A nanobody against the strands of a carboxypeptidase-like regulatory domain

A face built mostly of β-strands is an awkward thing to grip: small side chains, exposed backbone groups and scattered charges all need partners that repay the loss of water. That was the problem posed by this target, a carboxypeptidase-like regulatory domain-containing protein from Streptomycetaceae, whose sequence here may be just one domain. Every structure and every effect on binding below was computed, and none was measured.

Target: MHVNPPKHWGKYAGTVLGADDAGGTAPLAGATVRLDAKTSSHTLTTAEDGTFALWLDARDAPLTVTVTKDGYQPATAKVKIEKGETTIGDFTLKKAP

Starting nanobody: EVQLVESGGGLVEAGGSLRLSCVASGLTSSIDRMAWFRQVPGQEREFVSHIRWSAGNTYYADSVKGRFTISRDNAKNAMYLQMNELKPDDTAVYYCAADTYRVGRSIKASNFDFWGQGTQVTVSS

Modelled complex:
């Protein structure tokens, strides 16, 4: 069953993978996804399959997104989101030296 | 020129499985997102799943998550959609699509520049 989003809201969603030095990857559960918007801040934790999602007011974009996990190098991105749409944030974190 | 050709569609009973294939030719280094969409007559194309060609990240529409699995074989320039636990509501023409991936790009069909001709999937009850 679908729930209609608020008029000005968009969805930001994606997956976080962890990479090893040999090029293998796997879903990275328990990673922190920090979303810093113009007037608000959100902290998400990735699920067992590495996924995350949040609906938010698209007018509060752009977002600065920071993904962290102990033992991995952080990743960051700056993203715009569109009302009524799903915007994808896919990340692959490399292990820390 | 980028060309995408779908195959593997057909008629299957509810609860059954199908595996769709999309073979690509002419891919450039700028193409990094491939996706499946589906369309029922009279409706807009609906996003099903995407895969990042180089990195391997996947994403699924809520309606198919847990039942469908997207994968790729870069050596064969092929993408696949394994569809399990099929339901009559999955009946549609399935399209392969490709685009450049940029951080923050949405899943709407108008963002994809290259499309296949589609393959029909029909799920009977």

Numbering is sequential along each chain. In the starting model, the binder's CDR2 lay across the target strands carrying T15 and D90, while CDR3 paired backbone to backbone with target T86 and I88. Each step was compared with the parent, the best design up to that point.

The first step checked N57E+Y59M+Y101E in silico, and it looked like a large downgrade. No reliable pose emerged. Binder N57 had hydrogen-bonded to the backbone of target T15 and F91, Y101 to that of target I88 and D90, and Y59 had rested on target A13, T86 and I88. New acids near target D90 may have been repelled, but no single edit could be blamed.

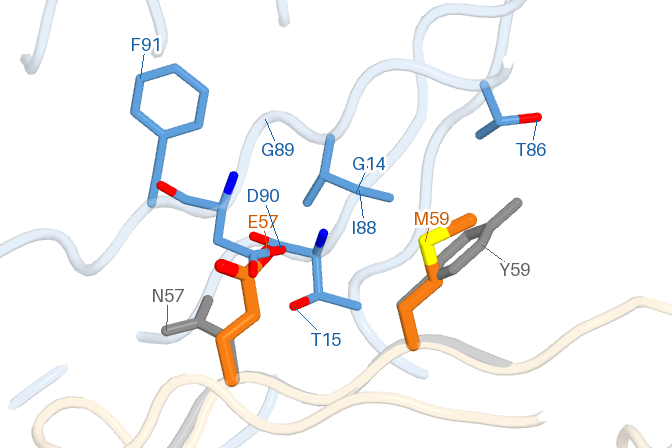
N57E and Y59M, laid onto the parent's pose near target T15, I88 and D90, with old side chains gray, new ones orange and target residues blue. Dashes in these pictures mark polar contacts in a single prediction; a bond that most other predictions lack is treated as absent in the text.

Introduced alone, Y59D was a major predicted setback. The complex could no longer be placed with confidence. The tyrosine ring had covered a largely nonpolar patch around target A13 and I88, where a short, charged aspartate would presumably cover little and be costly to dehydrate.

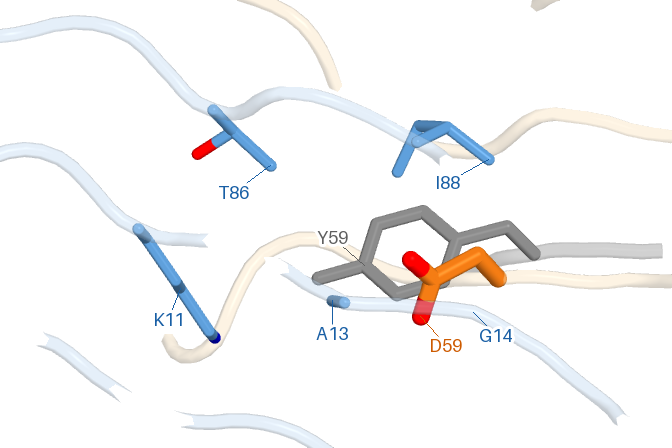
Y59D beside target A13, T86 and I88.

Y59W came out as a probable wash in the model. Tryptophan kept the tyrosine's packing and also reached target G14. The patch seemed to accept either aromatic ring without rewarding the extra area, so Y59 stayed.

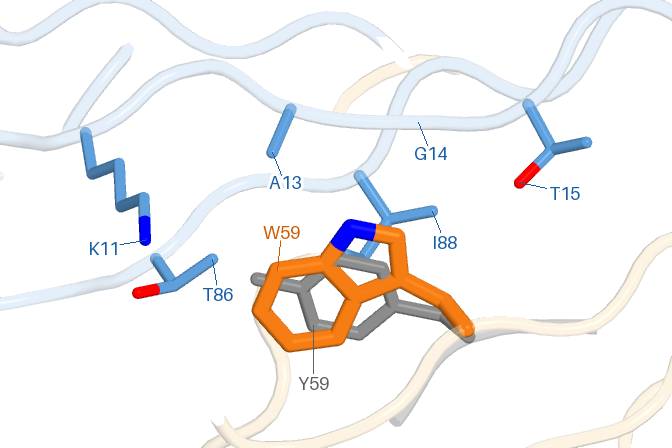
Y59W beside target A13, G14, T86 and I88.

Checked computationally, N57Y looked much worse. It gave no convincing pose. The small asparagine amide had bridged the backbone of two target strands while fitting against target L17 and D90, a geometry that a bulky ring probably could not reproduce.

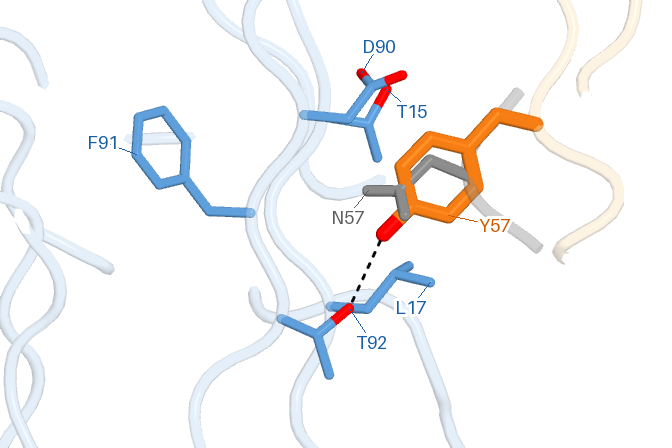
N57Y near target T15, L17, D90 and F91.

In CDR3, G104Q was a predicted improvement for binding. Glycine had only grazed the target, whereas glutamine hydrogen-bonded to target Y12 and packed against V79 and G89, apparently filling unused space with a suitable polar tip. Binder R52 gained a bond to the target I88 backbone, while binder D62 lost its salt bridge to target K11. This became the parent.

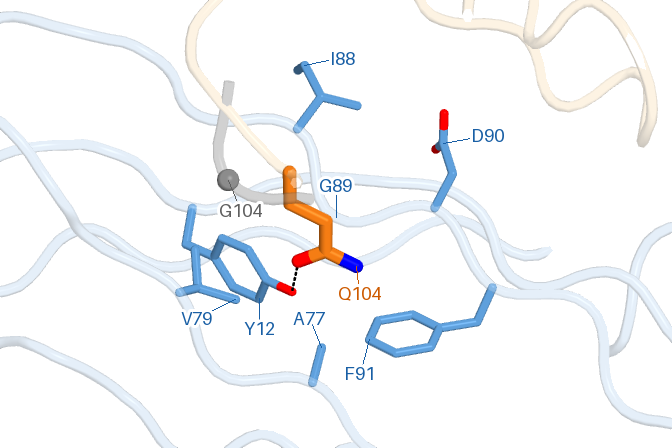
G104Q among target Y12, V79 and G89.

N57M+Y59N+R105A was modelled as a severe impairment. The pose became uncertain. Binder R105 had hardly met the target, so losing the amide at 57 and the ring at 59 seemed the likelier cause, although the edits were not separated.

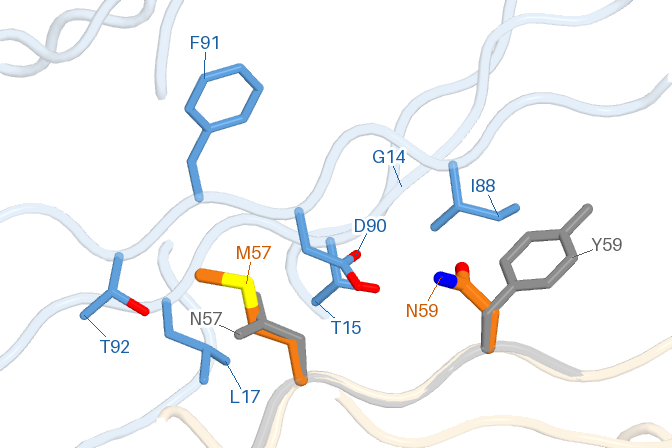
N57M and Y59N, laid onto the parent's pose near target T15, I88 and F91.

The computed check of V103P showed a large downgrade. Neither valine nor proline held a steady target contact, but their surroundings changed. Binder R52 lost its bond to the target I88 backbone and its salt bridge to D90, and binder Q104 moved from target G89 toward Y12 and A77. A new bond from binder S106 to target E82 did not compensate. Proline restricts the backbone and may have bent the loop in a way that did not suit its glutamine neighbor.

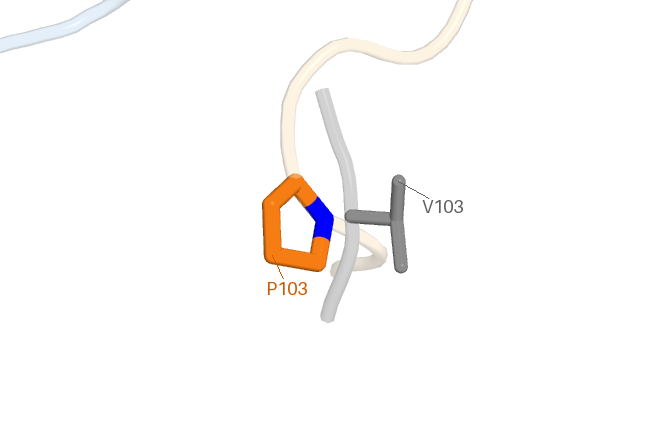
V103P, with no target residue close enough to draw.

Introduced into the same parent, T58V was predicted to be neutral. This binder position hydrogen-bonded to target T15 through its main chain, which the similarly shaped valine did equally well. The edit was not kept at this step.

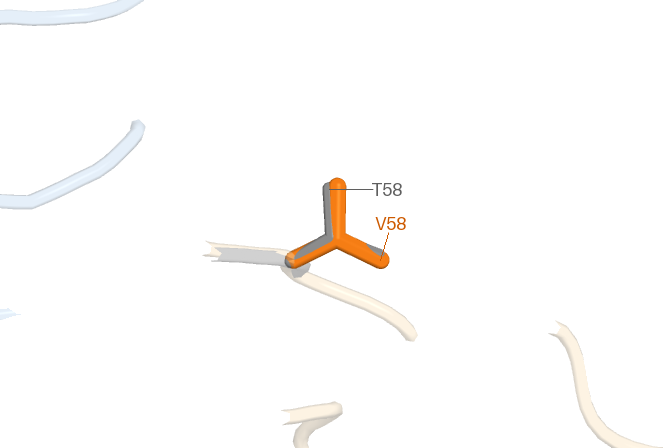
T58V, with no target residue near enough to show.

Q104L registered as a probable heavy impairment in the model. No dependable pose was found. Leucine offered bulk for target V79 but could not hydrogen-bond to target Y12, suggesting that the polar end of glutamine had mattered.

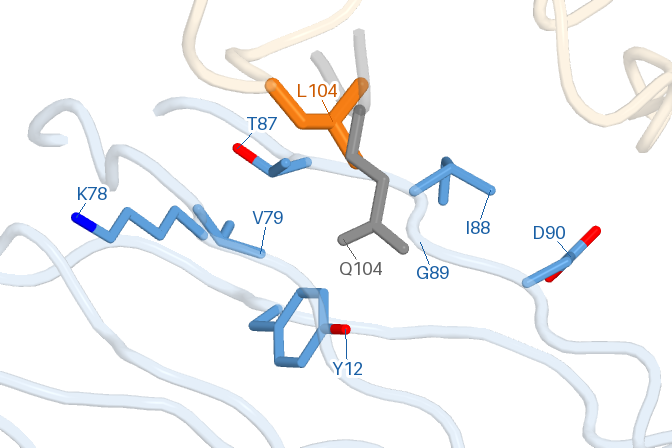
Q104L near target Y12, V79 and G89.

Checked in silico, A55T+V103P+Q104S looked like a wash. Binder position 55 remained at the fringe, near target L17, T25 and T92. Proline now brushed target V79, T87 and I88, and serine traded the glutamine's contacts for packing on target K80 and a bond to its backbone. Binder S106 also bonded to target E82, and N57 to target T92. Proline thus seemed tolerable in this company, but the parent stood.

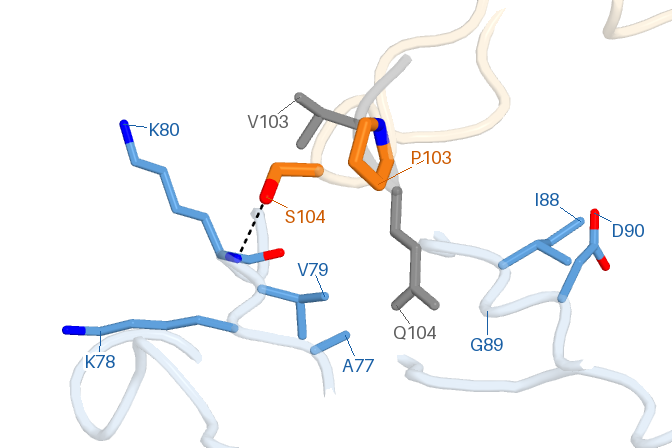
Q104S and V103P near target V79, K80 and I88.

On its own, R105I was a large predicted setback. Arginine had only skimmed target T87 and I88, and isoleucine actually gained a main-chain bond to I88. However, binder H50 lost its packing on target I88 and its bond to D90, and binder R52 lost its bond to the I88 backbone. The extra pairing in CDR3 may have come at the expense of the grip made by CDR2.

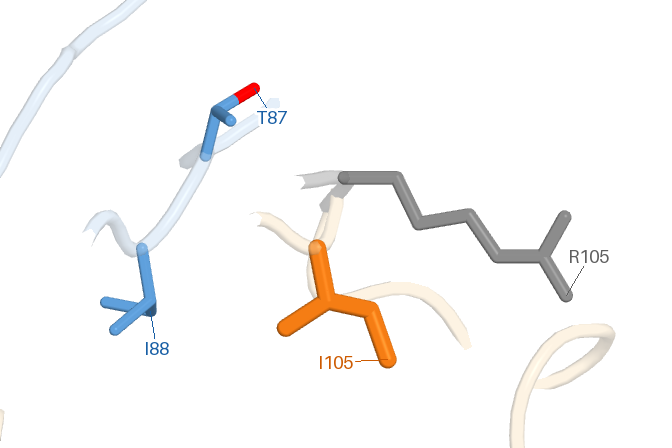
R105I beside target T87 and I88.

T58V+V103P+Q104S was computed to be a probable improvement. Binder V58 kept the main-chain bond to target T15, P103 sat lightly against the target, and S104 again engaged target K80 and its backbone. Binder Y59 shifted from target T86 to G14, and the bridge from binder D62 to target K11 returned. This differed from the earlier proline and serine combination only in having T58V in place of A55T, and the contacts did not clearly explain its advantage. All three edits passed into the new parent.

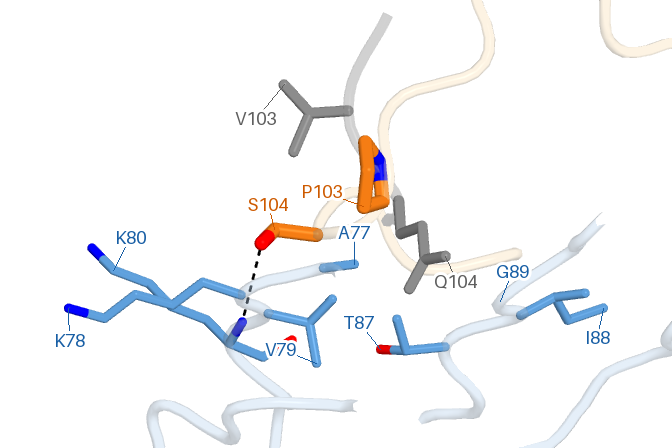
Q104S and V103P alongside target V79, K80, T87 and I88.

When V58T+P103Y+S104G was checked, the prediction was a steep downgrade. Tyrosine hydrogen-bonded to target Y12 and packed broadly on Y12, A77, V79, G89 and F91, while glycine paired with the target I88 backbone and position 58 kept its bond. Yet the hold on target K80 vanished, as did the packing of binder R52 on target D90. Filling that hydrophobic area was evidently not enough, perhaps because the loop had lost both its stiffening and its anchor.

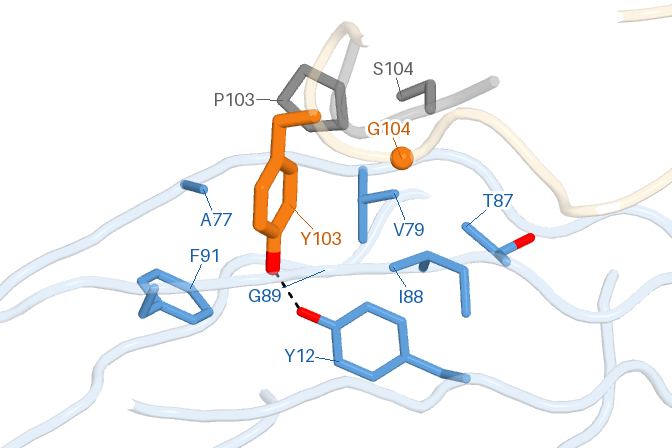
P103Y and S104G near target Y12, V79, I88 and F91.

Introduced into CDR1, S30D was a neutral change for predicted binding. Neither residue made lasting contact with the target, so the added charge had little to act on. It was dropped.

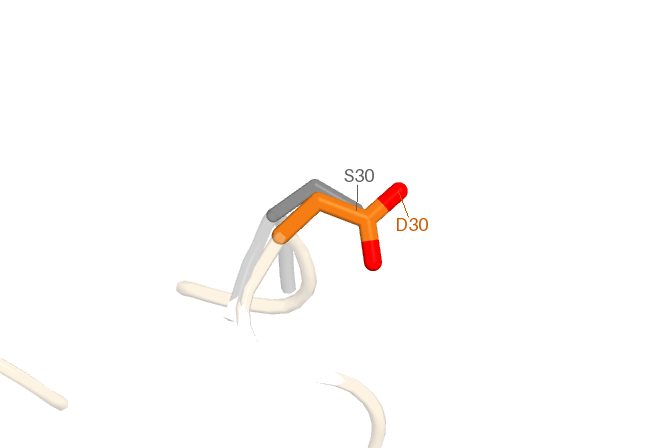
S30D, with no target residue within drawing range.

F112Y emerged from the model as a probable improvement. Neither ring touched the target steadily, and the only contact change was the loss of the bridge from binder D62 to target K11. The contacts did not explain the gain, though the hydroxyl might have helped support CDR3. This became the parent.

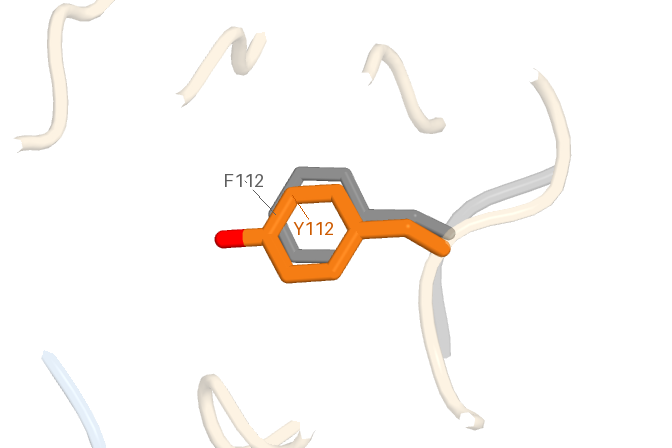
F112Y, with no target residue close enough to include.

Checked in silico, P103M looked like a substantial downgrade. Methionine found no steady partner, and binder Y101 and S104 lost their bonds to the backbone of target D90 and K80, respectively. With serine next door, proline had probably been holding the loop in the shape those bonds required.

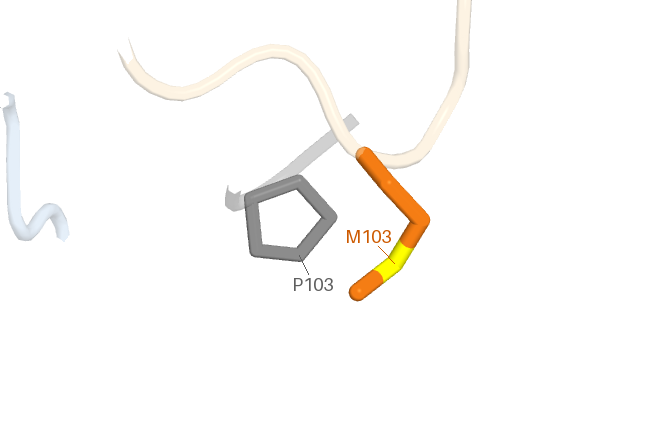
P103M, with the parent laid onto the new pose and no target residue close enough to draw.

Introduced next, S104A was a severe predicted setback. Alanine packed on target V79 but gave up the bond to the K80 backbone, and binder Y101 again lost target D90. Only a hydroxyl had been removed, which, together with the leucine result, argued for a hydrogen-bonding side chain here.

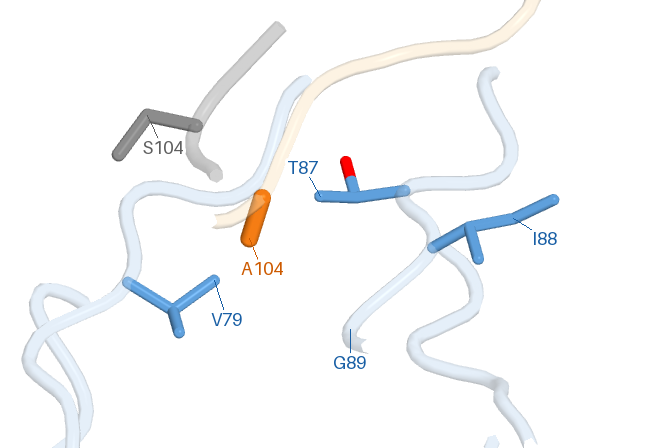
S104A near target V79, T87 and I88, with the parent laid onto the new pose.

N57D+Y59D+S106N was modelled as a large impairment. No trustworthy pose remained. Aspartate at 57 lacked the amide donor and brought negative charge near target D90, and the edit at 106 altered the binder's partner for target E82. Y59D alone had already been very damaging in the starting design, so the others' share was unknown.

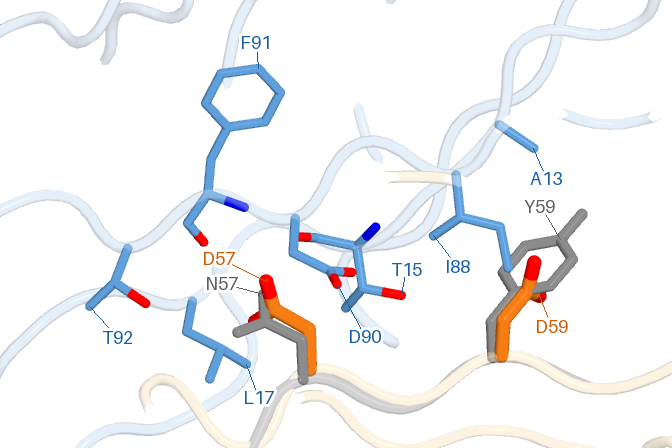
Y59D and N57D, laid onto the parent's pose near target A13, T15, I88 and D90.

The computed check of Y59L+Y101I+K108Y showed a large downgrade. The pose shifted. Leucine kept only target G14, isoleucine lost the bond to the target D90 backbone, and tyrosine replaced the salt bridge to target E82 with packing on E82, E85 and T87. Binder I107 and A109 made new main-chain pairings with target I88 and T86, suggesting a slipped strand register, while binder S104 and S106 lost their bonds. The blame could not be divided.

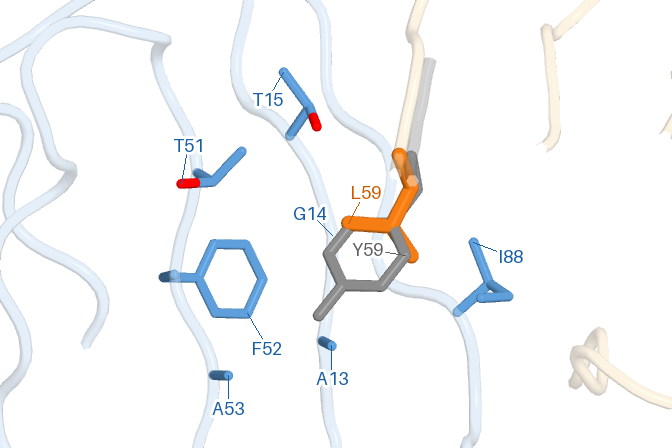
Y59L near target A13, G14 and I88.

The best design overall therefore carried T58V+V103P+G104S+F112Y relative to the start. It was predicted to bind far better, with a confidently modelled interface.

Final nanobody: EVQLVESGGGLVEAGGSLRLSCVASGLTSSIDRMAWFRQVPGQEREFVSHIRWSAGNVYYADSVKGRFTISRDNAKNAMYLQMNELKPDDTAVYYCAADTYRPSRSIKASNYDFWGQGTQVTVSS

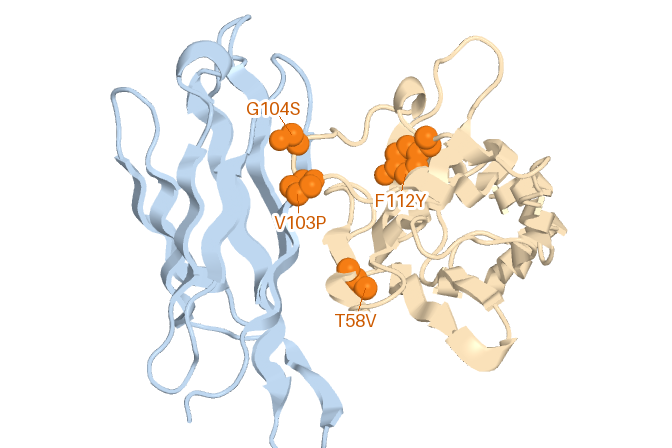
The final complex, with the target pale blue, the binder pale orange and side chains that differ from the start as orange spheres.

For this target, the predictions favored a binder that satisfied exposed backbone with well-placed polar groups and covered the small nonpolar patch with a ring. In CDR2, that meant asparagine at 57 for the backbone of target T15 and F91, and an aromatic at 59 over target A13, G14 and I88. In CDR3, it meant a hydrogen-bonding residue at 104, best of all serine reaching target K80 with proline before it, along with arginine at 105 and, for unclear reasons, tyrosine at 112.

The rest of the modelled interface was carried by binder H50, R52 and Y101 at target D90, I107 along target T86 and I88, S106 and K108 at target E82, and K65 at target D49, although none of these was edited alone. The predictions disfavored acid at 59, bulk at 57, nonpolar side chains at 104 and proline at 103 beside glutamine. They also counseled against adding packing or strand pairing that displaced the polar anchors already in place.